How does a binder grip a helical surface where leucine, isoleucine and valine lie among lysines, an arginine and an aspartate? Covering the greasy side chains releases water, but burying a charge without a partner costs energy. The target posing this problem is a bacterial antitoxin, possibly just one domain of it, and the binder is a nanobody.

Target sequence: MVDVDLIKKKLVQLREYKKQINEFKNITLNQYTNDWKTQRTIERTLQIMVESCLDIANHIISDSSFRLPNNSADTFRILSENKILPNKLMNELIRMVQFRNFIVHNYERIDGSIVTNILKKKLIVFDKFSLQIIKYLKFK

Starting nanobody: EVQLVESGGGLVQAGGSLRLSCVASGITISNEPMAWYRQPPGNERDWVATIYGGSTLYADSVKGRFTVSRDNAKNTLYLQMNSLEPEDTATYYCWDAWPNIWGQGTLVTVSS

The predicted pose of the binder on its target:
Amino acid sequence: MVDVDLIKKKLVQLREYKKQINEFKNITLNQYTNDWKTQRTIERTLQIMVESCLDIANHIISDSSFRLPNNSADTFRILSENKILPNKLMNELIRMVQFRNFIVHNYERIDGSIVTNILKKKLIVFDKFSLQIIKYLKFK
Amino acid sequence: EVQLVESGGGLVQAGGSLRLSCVASGITISNEPMAWYRQPPGNERDWVATIYGGSTLYADSVKGRFTVSRDNAKNTLYLQMNSLEPEDTATYYCWDAWPNIWGQGTLVTVSS
Repeated sequence: MVDVDLIKKKLVQLREYKKQINEFKNITLNQYTNDWKTQRTIERTLQIMVESCLDIANHIISDSSFRLPNNSADTFRILSENKILPNKLMNELIRMVQFRNFIVHNYERIDGSIVTNILKKKLIVFDKFSLQIIKYLKFK
Repeated sequence: EVQLVESGGGLVQAGGSLRLSCVASGITISNEPMAWYRQPPGNERDWVATIYGGSTLYADSVKGRFTVSRDNAKNTLYLQMNSLEPEDTATYYCWDAWPNIWGQGTLVTVSS
């Protein structure tokens, strides 16, 4: 049985993280590259946001007895297979998992232009995910 | 205590427009995920649109014709319905996700 209170808590946290990261929406590549404290803040906050989406997806998969995921990206494929996420959003979330994997594995050459593009153009992905999860919860 | 009250339904000719309102009392809706659903006569309740924060999601059948919005000062959710079709005939309900409450519904009838 899906734990709605857990998912609500995660979605509320995700919205707060998005509000916080929005303070950096207009950061320039130069500003990002030249401030290690800002780099860490942005990267860690984006990592936590992706992990919140993964946590919600894994909870739904477990409670719904869907097939077991082969990896983190596969969690979103499973939600799309079961009509919870449209394919376009699934692919956007998979790209976010790839970005999170770069952060987690301490890739020294994270391209700052990827980060600034995420901040400028891709944060909406988290809102889209939240809306689809809310729609799914009412259906259940 | 906590109530959602829909209004603005009625009879309208195909191609016309209506704006539905959902006034909340006993709760502040400014940060709530809210949605509109509709129940056509003799059918199940269908999802129409969801709003959360500044983001919206629409059913394919209404996309481009309906707009959900919120006025936080009036604690009111709106559904602007344009280019209405007979298939839009239904009782329309607003829903607040976190307390899981529904309004009483407002009937929209679209004539040919």

All structures and outcomes here are computed, and none has been checked by experiment. Residues are numbered sequentially along each chain, without an antibody numbering scheme.

At the start, the binder's CDR1 loop reaches target Arg15 and Ile134, CDR2 lies around target Leu131, and CDR3 spans target residues from Lys8 to Lys138. Each trial alters the best design so far, called the reference, and is compared with it.

Problem 1. In the binder, isoleucine 29 goes to valine, asparagine 31 to aspartate and glycine 54 to glutamate. Only Asn31 has a steady partner, hydrogen bonding to target Arg15. What do the added negative charges bring?

Solution. The trio is predicted to be advantageous and becomes the reference. Asp31 forms salt bridges with target Arg15 and Lys19, Glu54 grazes that arginine, and Val29 stays off the target. Binder Trp98 also gains target Val12. Charge pairing is a likely reason, though no substitution is tested alone.

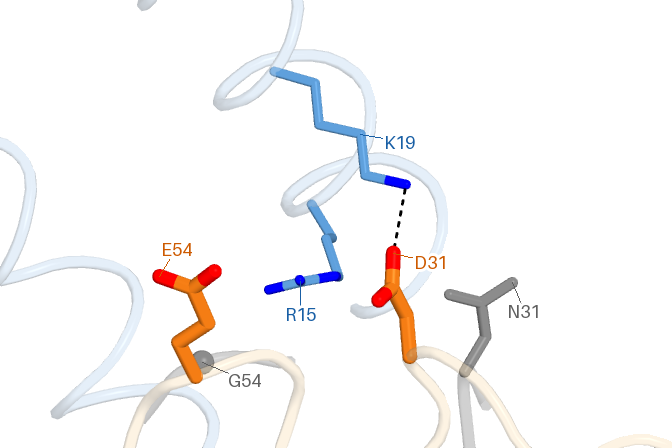
Asparagine 31 to aspartate and glycine 54 to glutamate, with old side chains gray, new ones orange, and target Arg15 and Lys19 blue. Only one of the repeated predictions is pictured each time, with dashes for its possible hydrogen bonds; the text follows the consensus of the predictions, so the two can differ.

Problem 2. Binder Tyr52 rests against target Arg15, Ser130, Leu131 and Ile134. What happens on changing tyrosine 52 to tryptophan, along with threonine 28 to lysine and glutamate 32 to tyrosine at positions lacking steady contacts?

Solution. The variant comes out far behind in the prediction. Trp52 trades target Leu131 for Leu11 and Val12, while binder Asp31 loses its salt bridges. The CDR1 substitutions may disturb that loop, but this trial cannot assign blame.

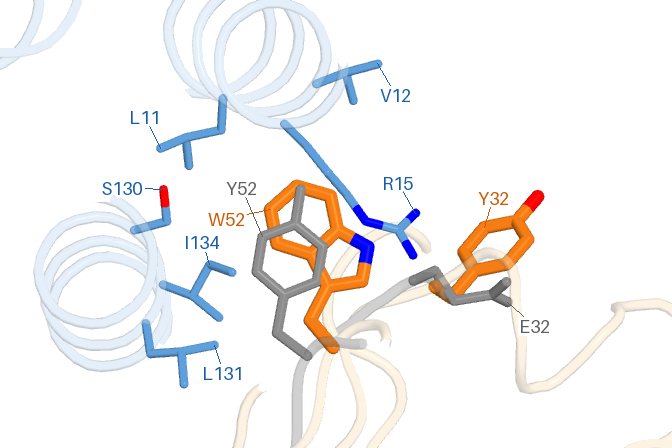
Tyrosine 52 to tryptophan and glutamate 32 to tyrosine, with target Leu11, Val12, Arg15 and Ile134.

Problem 3. With the same target neighbors around it, how does tyrosine 52 to phenylalanine fare alone?

Solution. Removing the hydroxyl is expected to hurt. The ring exchanges target Leu131 for Leu11, and binder Asp31 loses its bridge to target Lys19. A polar group on the ring may suit this partly polar spot.

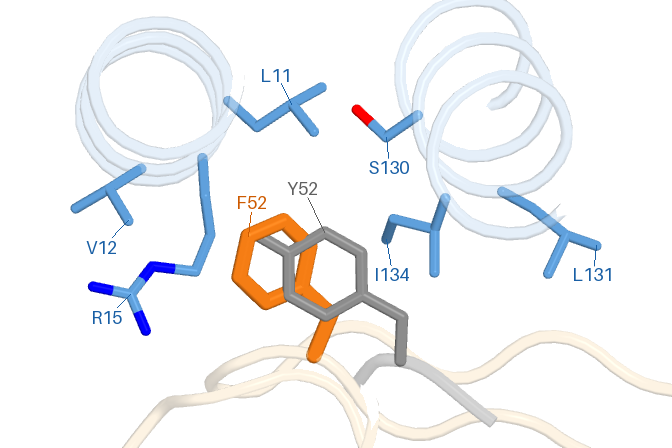
Tyrosine 52 to phenylalanine among target Leu11, Arg15, Ser130, Leu131 and Ile134.

Problem 4. Binder Ala97, in CDR3, has no lasting contact with the target. What follows from alanine 97 to glutamine?

Solution. It is predicted to be tolerated, with little change, so the reference stays. Gln97 hydrogen bonds to the backbone of target Ile134 and leans on Lys138. Elsewhere, binder Glu54 gains a salt bridge to target Lys18, while binder Asp31 loses one to target Arg15. Such gains and losses may cancel.

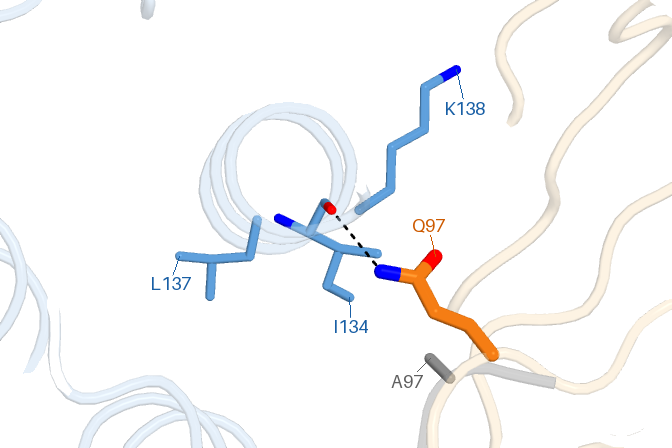
Alanine 97 to glutamine beside target Ile134, Leu137 and Lys138.

Problem 5. Binder Ser55, in CDR2, hydrogen bonds to target Asp127 and touches Leu131. What does serine 55 to tyrosine do?

Solution. This is computed to be highly unfavorable. No reliable pose emerges, so new contacts cannot be read. The ring may be too large for a turn lying so near the target helix.

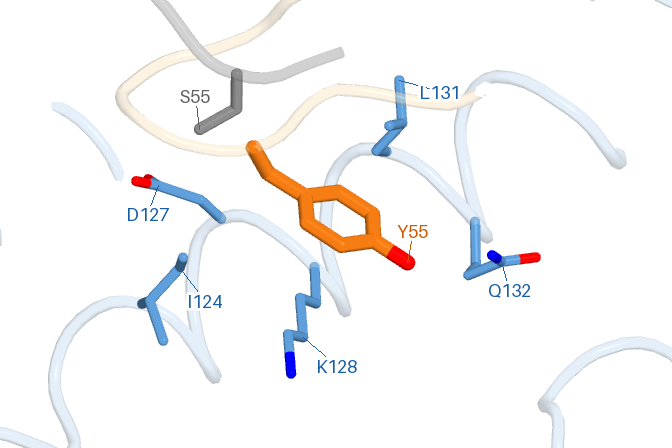
Serine 55 to tyrosine, with target Asp127, Lys128 and Leu131.

Problem 6. Binder Tyr52 still lies on target Arg15, Ser130, Leu131 and Ile134. What if tyrosine 52 to tryptophan is the only substitution?

Solution. It is predicted to be helpful and is carried forward. Trp52 swaps target Leu131 for Leu11 and keeps the other partners, and binder Asp31 retains its bridges. The indole offers a broader face with a polar NH, which may explain why it differs from phenylalanine. Trial 2's setback therefore seems to involve the accompanying substitutions.

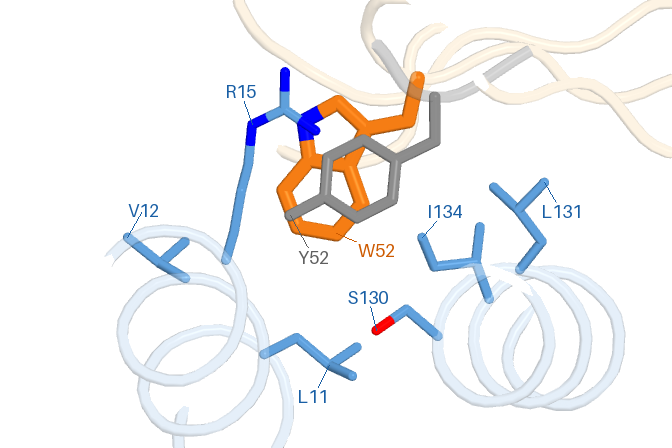
Tyrosine 52 to tryptophan among target Leu11, Arg15, Ser130 and Ile134.

Problem 7. This trial combines threonine 28 to isoleucine, aspartate 31 to asparagine and asparagine 100 to aspartate. Asp31 pairs with target Arg15 and Lys19, and the others have no steady partners. How does moving a charge from CDR1 to CDR3 play out?

Solution. The set is predicted to be very damaging. Asp100 bridges to target Lys138, but neither Asn31 nor Ile28 holds the target. The new pairing apparently cannot replace those lost, though the substitutions are not separated.

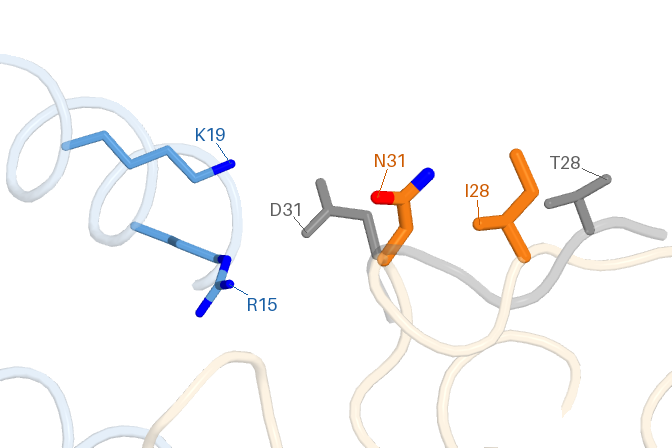
Aspartate 31 to asparagine and threonine 28 to isoleucine, with target Arg15 and Lys19.

Problem 8. In the reference carrying Trp52, binder Ala97 just brushes target Ile134. What does alanine 97 to glutamine do here?

Solution. Now it is expected to hurt badly. Gln97 makes the same contacts as in trial 4, while binder Tyr37, Leu57 and Trp95 lose their packing on target Lys138, Gln132 and Ile134, respectively. The effect seems to depend on the surrounding sequence, and contacts alone do not explain its size.

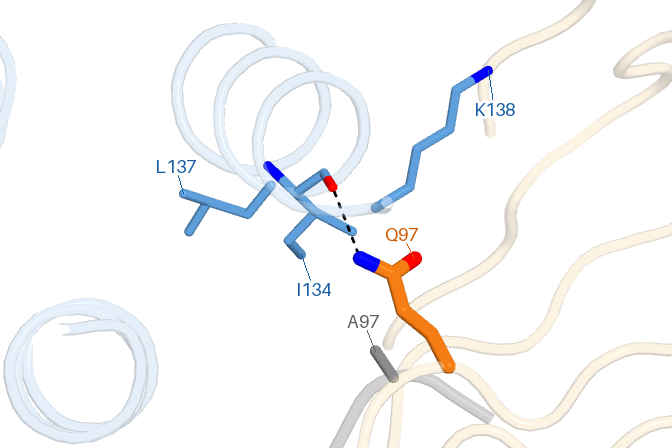
Alanine 97 to glutamine, with target Ile134, Leu137 and Lys138.

Problem 9. Binder Ser55 bonds to target Asp127, while binder Thr56 and Ala97 skim target Leu131 and Ile134. What comes of serine 55 to lysine, threonine 56 to tryptophan and alanine 97 to phenylalanine?

Solution. The prediction puts this variant far behind, with no dependable placement on the target. Every side chain grows, so crowding is plausible, but its source is unclear.

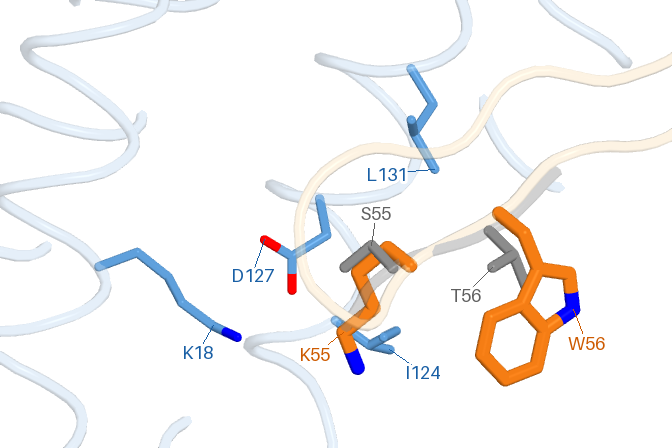
Serine 55 to lysine and threonine 56 to tryptophan, with target Lys18, Asp127 and Leu131.

Problem 10. Binder Gly53 grazes target Arg15, Ser55 bonds to target Asp127, and Leu57 covers target Leu131 and Gln132. How do glycine 53 to alanine, serine 55 to lysine and leucine 57 to tyrosine fare?

Solution. Together they are predicted to be very harmful. Lys55 forms a salt bridge with target Asp127 but also approaches the target's positive Lys18. Tyr57 lies on target Asp127 and Leu131, and Ala53 changes little. Repulsion and bulk may outweigh the bridge.

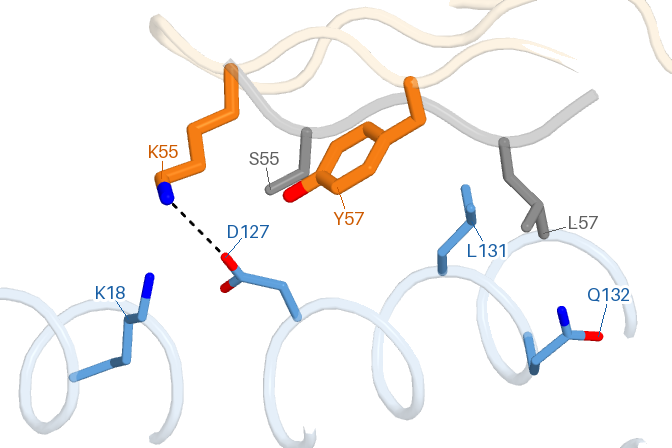
Serine 55 to lysine and leucine 57 to tyrosine near target Lys18, Asp127, Leu131 and Gln132.

Problem 11. Binder Pro33 sits on target Ile134, Trp52 on target Leu11, Arg15, Ser130 and Ile134, and Ser55 on target Asp127. What about proline 33 to isoleucine, tryptophan 52 to glutamine and serine 55 to leucine?

Solution. The result is computed to be strongly unfavorable, and the pose is uncertain. Losing the broad ring, losing proline's rigidity or enlarging position 55 could each contribute.

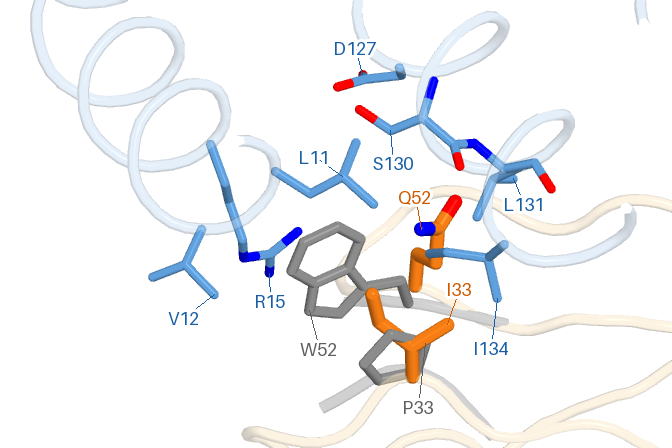
Tryptophan 52 to glutamine and proline 33 to isoleucine, overlaid on the reference pose with target Leu11, Arg15 and Ile134.

Problem 12. Binder Leu57 contacts target Leu131 and Gln132. What is the effect of leucine 57 to phenylalanine?

Solution. It comes out behind in the prediction. Phe57 lies on target Asp127 and Leu131. Despite some added packing elsewhere, binder Ser55 loses its hydrogen bond and binder Trp52 leaves target Ser130, suggesting that the ring shifts how CDR2 sits.

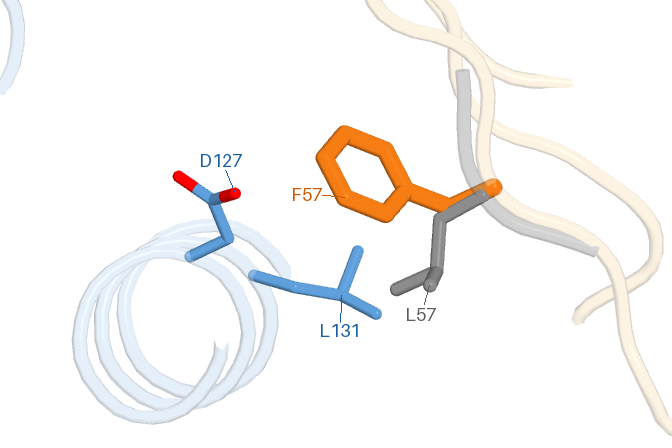
Leucine 57 to phenylalanine by target Asp127 and Leu131, with the old binder overlaid on the new pose.

Problem 13. Next come glycine 53 to alanine, serine 55 to glutamine and leucine 57 to glycine. The old residues meet target Arg15, Asp127, and Leu131 with Gln132, respectively. Which way does this go?

Solution. The combination is expected to hurt greatly. Gln55 keeps a hydrogen bond to target Asp127, but Gly57 hardly reaches target Leu131 and Ala53 has no stable partner. Lost leucine packing is one plausible cause.

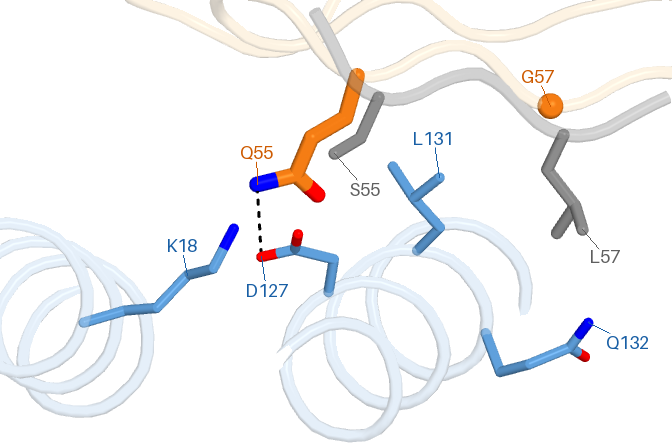
Serine 55 to glutamine and leucine 57 to glycine, with target Asp127, Leu131 and Gln132.

Problem 14. Binder Gly53 and Ala97 lightly touch target Arg15 and Ile134, and Ser55 bonds to target Asp127. What results from glycine 53 to alanine, serine 55 to alanine and alanine 97 to glutamine?

Solution. This variant comes out ahead in the prediction and becomes the reference. Ala53 nestles against target Arg15 and Asp127, and Ala55 against target Asp127, Lys128 and Leu131. Gln97 again bonds to the target's Ile134 backbone, and binder Tyr37 now hydrogen bonds to target Lys138. The packing lost in trial 8 is lost here too. Small methyl groups may let CDR2 fit snugly, but credit belongs to the whole set.

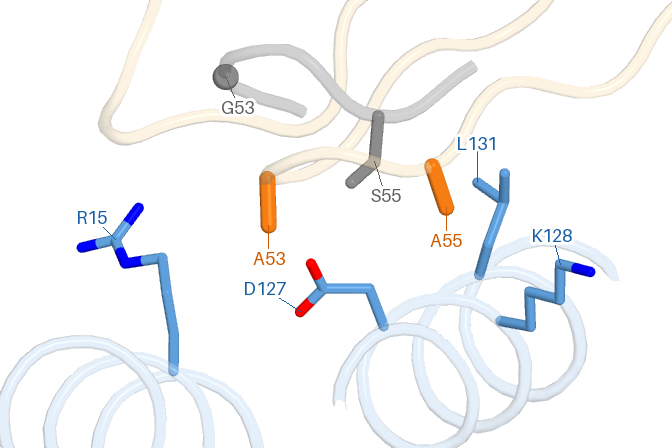
Serine 55 to alanine and glycine 53 to alanine, with target Arg15, Asp127, Lys128 and Leu131.

Problem 15. Binder Ser30 makes a backbone hydrogen bond to target Arg15, Thr50 touches target Leu131, and Leu57 meets target Leu131 and Lys135. How do serine 30 to lysine, threonine 50 to valine and leucine 57 to histidine fare?

Solution. They are predicted to be severely damaging, leaving no trustworthy pose. A positive charge near target Arg15 or poorer cover for target Leu131 might be responsible.

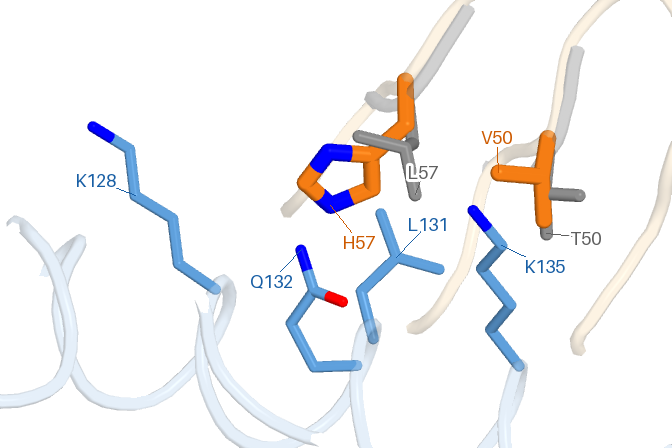
Leucine 57 to histidine and threonine 50 to valine, overlaid on the reference pose with target Leu131 and Lys135.

The best design is that of trial 14, which is predicted to be far ahead of the start. It carries Val29, Asp31 and Glu54 from trial 1, Trp52 from trial 6, and Ala53, Ala55 and Gln97.

Final nanobody: EVQLVESGGGLVQAGGSLRLSCVASGITVSDEPMAWYRQPPGNERDWVATIWAEATLYADSVKGRFTVSRDNAKNTLYLQMNSLEPEDTATYYCWDQWPNIWGQGTLVTVSS

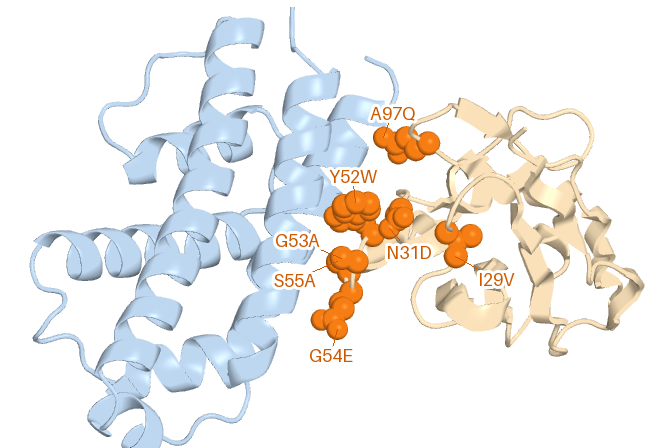
The final complex, with the target pale blue, the binder pale orange and side chains that differ from the start as orange spheres.

The predictions favor a binder that covers target Leu131 and Ile134 while offering acids to the positive residues nearby. Binder Asp31 pairs with target Arg15, and Glu54 with target Lys18, although Glu54 also lies near the target's negative Asp127. At the binder's center, tryptophan is preferred at 52 and leucine at 57, supported by Pro33 and Thr50. Binder Trp95 and Trp98 add packing but are never varied.

Small side chains are favored at binder positions 53 and 55, and Gln97 appears in an improved design only alongside alanines there. The predictions argue against phenylalanine at 52 or 57 and against combinations that remove Asp31 or Leu57. Every variant that enlarges position 55 falls far behind in them, even one that gains a salt bridge.